A helix-borne tyrosine, surrounded by the antibody's heavy-chain loops, was the landmark of this site on a putative pre-16S rRNA nuclease from Desulfovibrionaceae. All structures and binding effects described here were predicted by a model, and none is an experimental finding.

Target sequence: MKYVAIDYGTKYTGIAVSDSMGVFAFPKQSIIMTTQKEFFIKLVELIYVESPDALVVGLPVLFDNSETLITRQVRNFIKRLKHKIMLPVFLMKEILSSYEAKLDLQSVGYRKNKIKSVLDQQAAVRILQSFLDQSESERVQV

Starting antibody Fv: VH: QVQLVQSGAEVKKPGASVKVSCKASGYTYDFYLNHWVRQAPGQGLEWMGYIFPKYGNTKYNEKFRGKATMTSDTSASTAYMELSSLRSDDTAVYYCARVELFDIYMHYWGQGTTVTVSS VL: DIVMTQSPSTLSASVGDRVTITCKASQDIDDFLAWYQQKPGKAPKLLISDATTLQSGVPSRFSGSGSGTEFTLTISSLQPDDFATYFCQQVKQPPLTFGQGTKLEIK

Structure prediction before any mutation:
């Protein structure tokens, strides 16, 4: 099974893809938010070109699994995505670092700065690799 | 007005092939999935697969992999389905159906193409 | 594969009756369910999307309800034009399976 993982962000969205056997995750690209319409056109086209069997969306949460504004933004993104793509969608929780959590709480409406890009460039790959390393019983489909 | 017009009825012998066409009119062909659905006489509906015409990407119901081949010609706004190695149990009405832009529901249906396979 | 099971297979009713048709999914499909009407010799017509959303031009006597694994199509006051076969379909994920159909016949 081939997967595409999405690290949704309000400015940058990271994409990772697996091999056809669903063993290894690789970075693909980032999609820059322009308008919602243009963003979804680019995203849907990328997904169909990659032809995955399923999607994985990273769900950022705090260490205690409590949810933040970013978590709600990702859930809203998933709802919109599911009405544009007829593919299974899985969640992969990702624990926000203390720094990321502090930025989110202080920066309501603040544009996400992708210059701290170690998290961005690797985030989609980490999300996908963590998902691929799970047993099937641990996977959460939405 | 979106319209899907399919090619006419076909009568074939076992072992032959048939190519059904589905021409769309009324708006752009891009970003619209074309589905194919079959209905054997007196039976229910059966999803066969879809094609994404802009890129030619397909998703088949595994039941029809190797039996059906879906293609498209975006310059002619036409989707095609070829059925190979026809058998009598391939006798059915074959429908094309399309979704609206950024939608997953099959809003538009062709009139159907009857394929009859008999010796 | 997600199996869609309709009941009843055949329903006899009179004009003016309230009728219900049930569709069950073998797994959770959220609200990703369509209802179709099909008359003999015709293509299916989409009546309801997202389990409850009535399509443009469909009479208000049609309604849909349910989520998850159990769904219902209701016709509140049956009209002569409503005698047809009805199908549900899940559209959450491929293969996009249909129920086996319910034939609604005049009594």
């Amino acid at each position: 099974m081939k997967y595409v993982a999405i690290d949704y962000g309000t400015k940058y969205t990271g994409i990772a893809v697996s091999d056809s056997m669903g063993v290894f995750a690789f970075p693909k690209q980032s999609i820059i938010m322009t308008t919602q319409k243009e963003f979804f056109i680019k995203l849907v086209e990328l997904i169909y070109v990659e032809s995955p069997d399923a999607l994985v969306v990273g769900l950022p949460v705090l260490f205690d699994n409590s949810e933040t504004l970013i978590t709600r933004q990702v859930r809203n993104f998933i709802k919109r995505l599911k009405h544009k793509i007829m593919l299974p969608v899985f969640l992969m929780k990702e624990i926000l670092s203390s720094y990321e959590a502090k930025l989110d709480l202080q920066s309501v409406g603040y544009r996400k700065n992708k210059i701290k890009s170690v998290l961005d460039q690797q985030a989609a790959v980490r999300i996908l690799q963590s998902f691929l390393d799970q047993s099937e019983s641990e996977r959460v489909q939405v | 007005q979106v319209q899907l017009v399919q090619s006419g009825a076909e009568v074939k012998k076992p072992g032959a092939s048939v190519k059904v066409s589905c021409k769309a009119s009324g708006y752009t062909y891009d970003f619209y999935l074309n589905h194919w659905v079959r209905q054997a006489p007196g039976q229910g509906l059966e999803w066969m697969g879809y094609i994404f015409p802009k890129y030619g990407n397909t998703k088949y119901n595994e039941k029809f992999r190797g039996k059906a081949t879906m293609t498209s010609d975006t310059s002619a706004s036409t989707a095609y389905m070829e059925l190979s190695s026809l058998r009598s149990d391939d006798t059915a009405v074959y429908y094309c159906a399309r979704v609206e832009l950024f939608d997953i529901y099959m809003h538009y249906w062709g009139q159907g193409t009857t394929v009859t396979v008999s010796s | 594969d997600i199996v869609m099971t309709q009941s009843p297979s055949t329903l006899s009713a009179s004009v003016g009756d309230r009728v219900t048709i049930t569709c069950k999914a073998s797994q959770d499909i959220d609200d990703f369910l369509a209802w179709y009407q099909q008359k003999p010799g015709k293509a299916p017509k989409l009546l309801i999307s997202d389990a409850t959303t009535l399509q443009s031009g469909v009479p208000s006597r049609f309604s849909g309800s349910g989520s998850g694994t159990e769904f219902t199509l209701t016709i509140s006051s049956l009209q002569p034009d409503d005698f047809a076969t009805y199908f549900c379909q899940q559209v959450k994920q491929p293969p996009l399976t249909f129920g086996q159909g319910t034939k609604l016949e005049i009594k």

Numbering is sequential along each chain; binder residues are marked VH or VL, and unmarked residues are the target's. At the start, that tyrosine, Y48, lay against VH L33, VH Y50 and VH F52. Nearby, M86 met VH H35, VH Y50 and VH I104, while K82 and H83 faced VL. Each candidate was built from, and compared with, the best design so far, called the reference.

## Candidate 1: VH 102 and 104

The variant with VH F102L and VH I104V was predicted to be a far stronger binder than the reference. In CDR-H3, the phenylalanine had rested against I41 alone, whereas leucine reached F40, I41, V44 and K84. Valine kept isoleucine's contacts with K84, I85 and M86, and VH L101 gained V44 and Y48. Removing the rigid ring plausibly let the loop settle against the hydrophobic helix face, although neither substitution was tested alone. Both were carried forward.

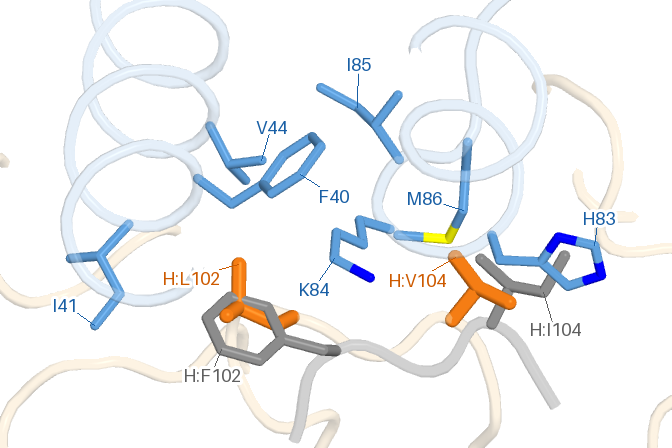
VH F102L and VH I104V near target F40, I41, V44 and H83 to M86, with old side chains gray, new ones orange and target residues blue. The close-ups each come from a single predicted structure, whose polar contacts are dashed; the description keeps to bonds found in a majority of the models.

## Candidate 2: VH 31 and 104

With VH F31N and VH V104I, the binder was expected to bind more avidly. In CDR-H1, asparagine only grazed I41 and E45, where phenylalanine had leaned on I41. The restored isoleucine added H83 to valine's contacts, and VH L101 picked up I41. Fuller CDR-H3 packing may have outweighed the loss of the ring. This candidate became the reference.

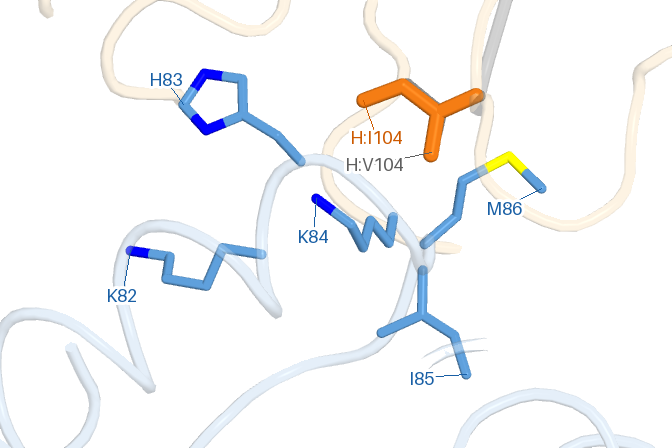
VH V104I beside the target stretch from K82 to M86.

## Candidate 3: VH 31 and VL 50

The variant carrying VH N31Y and VL D50Y was compared with the reference, and its predicted binding was judged worse. The VH tyrosine restored close contact with I41. In CDR-L2, where aspartate had only brushed H83, tyrosine lay against it and hydrogen-bonded to its backbone. These added contacts did not explain the decline, a reminder that more contact need not mean a better design. Neither substitution was kept.

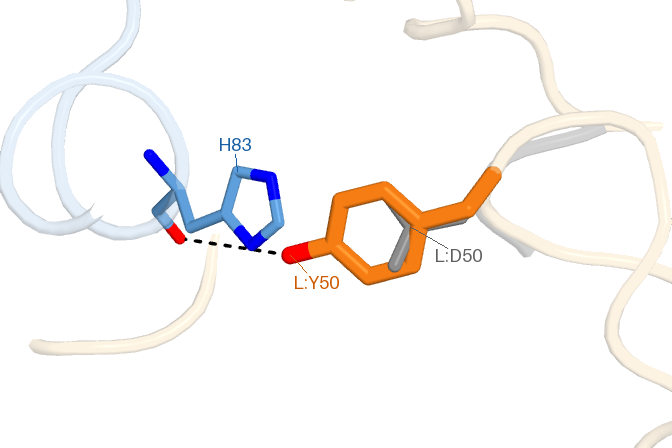
VL D50Y beside target H83.

## Candidate 4: VH 57 and VL 91

With VH N57D and VL V91T applied, modelled binding was greatly reduced. The CDR-H2 asparagine had touched V49 and hydrogen-bonded to its backbone; aspartate bonded to S51 instead. VH L101 also lost V44, E45 and Y48, while VL 91 remained at the fringe of M86. Aspartate cannot donate a hydrogen bond to a backbone carbonyl, which offered a likely explanation, though threonine may have contributed. The reference stood.

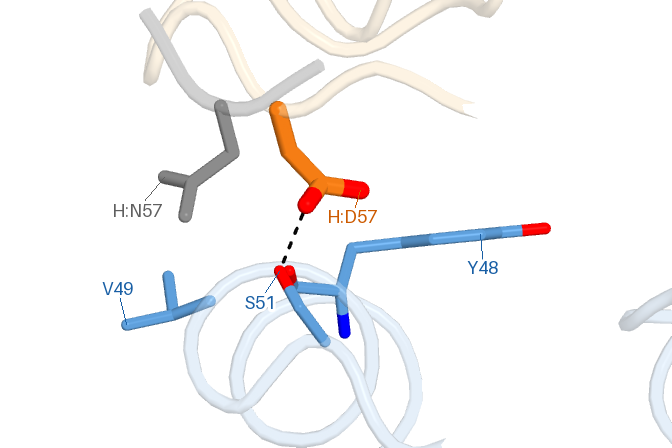
VH N57D with target Y48, V49 and S51.

## Candidate 5: VH 101 and VL 96

For VH L101I with VL L96M, the computed binding outlook was likely neutral. Isoleucine retained V44, E45 and Y48 but gave up I41, and neighbouring VH L102 lost K84. In CDR-L3, methionine met M86 as leucine had. Both positions apparently accepted a similar hydrophobic side chain, and the reference was unchanged.

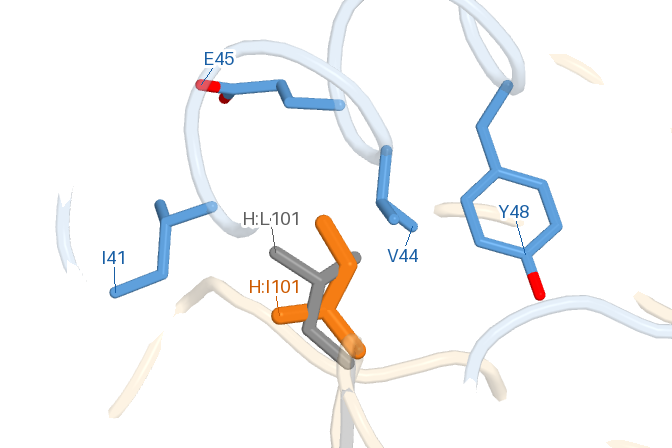
VH L101I facing target I41, V44, E45 and Y48.

## Candidate 6: VH 53 and 102

Swapping in VH P53F and VH L102T was predicted to leave about as good a binder. VH 53 made no lasting target contact in either form. Threonine kept I41, V44 and K84 but not F40, and VH L101 lost I41. New contacts of VH F52 with V49 and VL P94 with L87 may have compensated. Neither substitution was adopted.

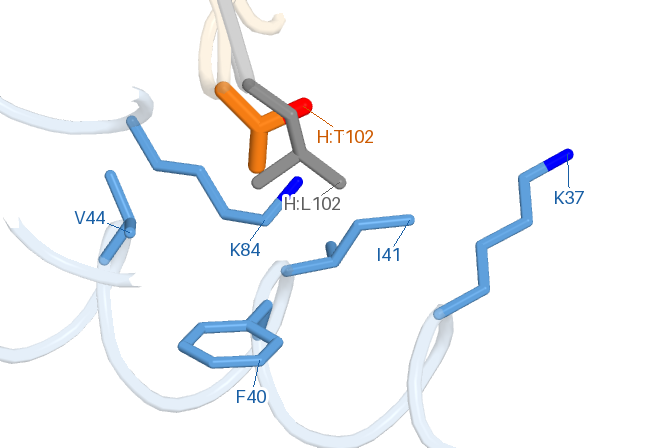
VH L102T among target K37, F40, I41, V44 and K84.

## Candidate 7: VH 34 and VL 32

The variant with VH N34I and VL F32L was modelled as a stronger binder than the reference. In CDR-L1, leucine lay against K82 and H83 just as phenylalanine had, and VH 34 did not engage the target before or after. Elsewhere, VL D31 gained a hydrogen bond to H83, VL Q93 and VL P94 reached L87, and VH L102 lost K84. Either substitution might have acted indirectly, by letting the VL loops seat better. Both entered the reference.

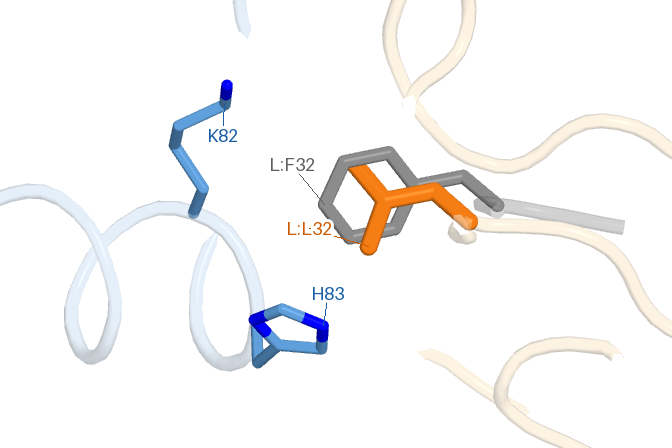
VL F32L beside target K82 and H83.

## Candidate 8: VH 53 and 100

With VH P53F and VH E100D, the binder was expected to bind much as before. Neither position held a consistent target contact with its old or new side chain, which probably explained the indifference despite their location in CDRs. VL Q93 slipped away from L87, and the reference was retained.

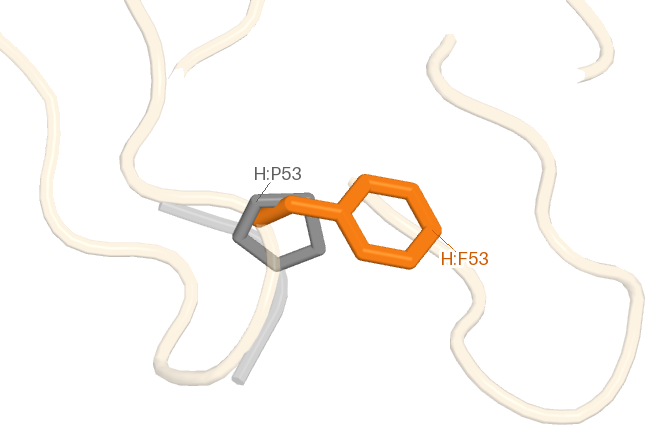
VH P53F, with no target residue close enough to be drawn.

## Candidate 9: VH 50 and 102

Set against the reference, the variant with VH Y50F and VH L102Q was judged roughly equivalent in predicted binding. Phenylalanine preserved the contact with Y48, suggesting that the hydroxyl was dispensable. Glutamine kept F40 and I41 and exchanged V44 for a hydrogen bond to K84. VL D31 settled against H83, but VH L101 lost I41, and VL K92 and VL Q93 let go of L87. The pair was not carried forward.

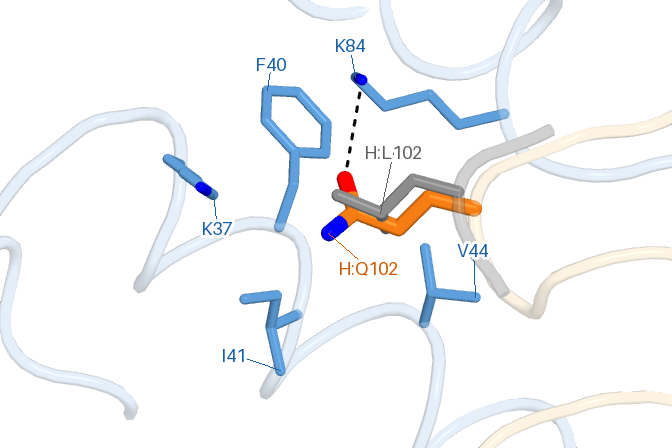
VH L102Q among target K37, F40, I41, V44 and K84.

## Candidate 10: VL 31 and 96

With VL D31S and VL L96A applied, computed binding was essentially maintained. Serine lost aspartate's hydrogen bond to H83, while alanine still touched M86. That methionine parted from VH H35 and VH I104 and met VH W47, so its surroundings seemed adaptable. VH L102 regained K84, and VH N57 bonded to the Y48 backbone. The reference stayed in place.

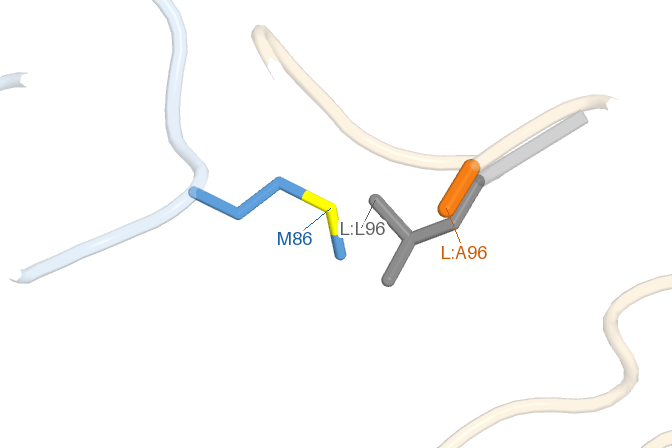
VL L96A beside target M86.

## Candidate 11: VH 102 and VL 32

For VH L102Y with VL L32E, the predicted binding outlook was strongly negative. Tyrosine gained K37 and K84 but lost V44. Glutamate formed a salt bridge with K82 but left H83, which VL D50 now touched. VH L101 lost I41, and VL K92 and VL Q93 lost L87, although candidate 9 had tolerated those same losses. The cost may instead have come from fitting a bulky ring against the helix, or from stripping water off a carboxylate. Both substitutions were dropped.

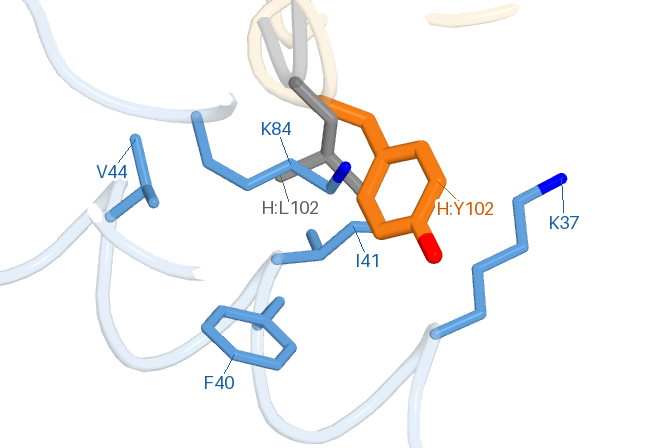
VH L102Y among target K37, F40, I41, V44 and K84.

## Candidate 12: VH 33 and VL 96

Introducing VH L33T and VL L96T left a comparably good binder in the model. The threonines preserved the leucines' contacts with Y48 and M86, respectively, perhaps through their methyl groups. VL P94 replaced VH H35 against M86, VH N57 bonded to the Y48 backbone, and VL K92 and VL Q93 released L87. The reference did not change.

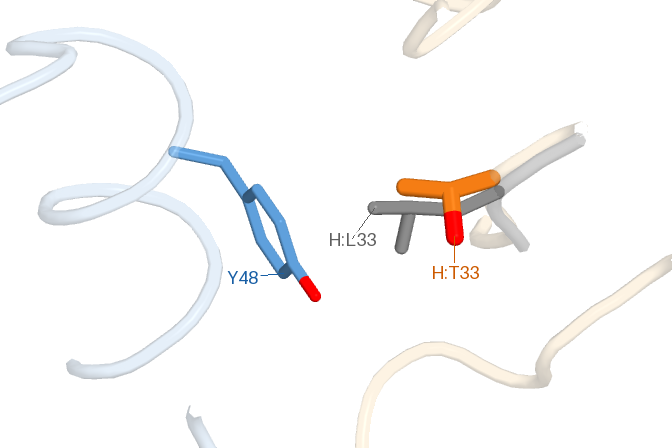
VH L33T beside target Y48.

## Candidate 13: VH 52 and VL 30

The variant with VH F52Y and VL D30S was little different from the reference in predicted binding. Tyrosine stayed against E45 and Y48 and hydrogen-bonded to E45, but VH Y55 lost its own bond to that glutamate. Serine gave up the salt bridge with K82, while VL K92 no longer sat close to that like charge. Gains and losses may have cancelled, and neither substitution was kept.

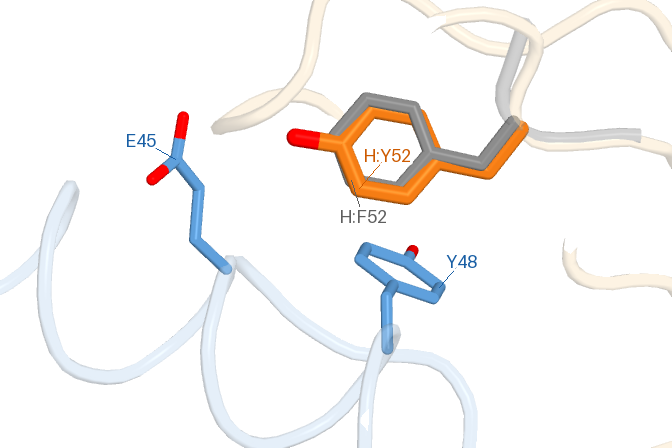
VH F52Y with target E45 and Y48.

## Candidate 14: VL 30 and 91

With VL D30H and VL V91A, the binder was expected to hold the target about as well as before. Histidine replaced the K82 salt bridge with a hydrogen bond and close packing, and the like-charge approach of VL K92 again disappeared. Alanine met M86 more closely than valine had, while VH H35 lost it. These exchanges appeared balanced, and the reference remained.

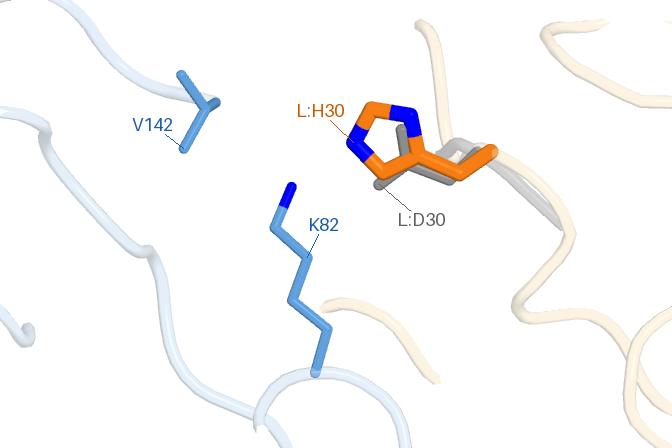
VL D30H with target K82 and V142.

## What this target wanted

Candidate 7 was the best design overall, with far better predicted binding than the start. It differed by VH F31N, VH N34I, VH F102L and VL F32L.

Final Fv: VH: QVQLVQSGAEVKKPGASVKVSCKASGYTYDNYLIHWVRQAPGQGLEWMGYIFPKYGNTKYNEKFRGKATMTSDTSASTAYMELSSLRSDDTAVYYCARVELLDIYMHYWGQGTTVTVSS VL: DIVMTQSPSTLSASVGDRVTITCKASQDIDDLLAWYQQKPGKAPKLLISDATTLQSGVPSRFSGSGSGTEFTLTISSLQPDDFATYFCQQVKQPPLTFGQGTKLEIK

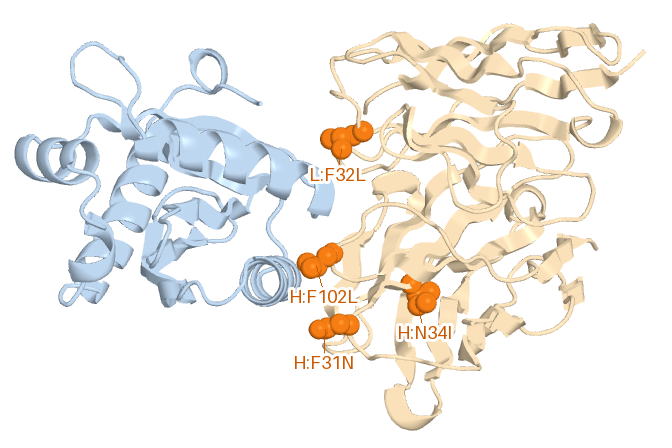
The final complex, with the target pale blue, the binder pale orange and side chains that differ from the start as orange spheres.

The predictions favored an aliphatic CDR-H3, with VH L101 and VH L102 against the helix around I41 and V44, and VH I104 along H83 to M86. Aromatic rings at VH 50 and VH 52 flanked Y48, the VH N57 amide bonded to the V49 backbone, and VH K54 and VH K59 paired with E45 and D53. On the other side, VL L32 covered K82 and H83, and CDR-L3 followed M86 to P88. Smaller side chains were tolerated at VH 33 and VL 96, as were polar ones at VH 102 and uncharged ones at VL 30.

Because substitutions came in pairs, individual preferences remained inferences. Within that limit, the predictions favored avoiding aromatic rings at VH 31, VH 102 and VL 50, and acidic side chains at VH 57 and VL 32, even where these offered a new hydrogen bond or salt bridge.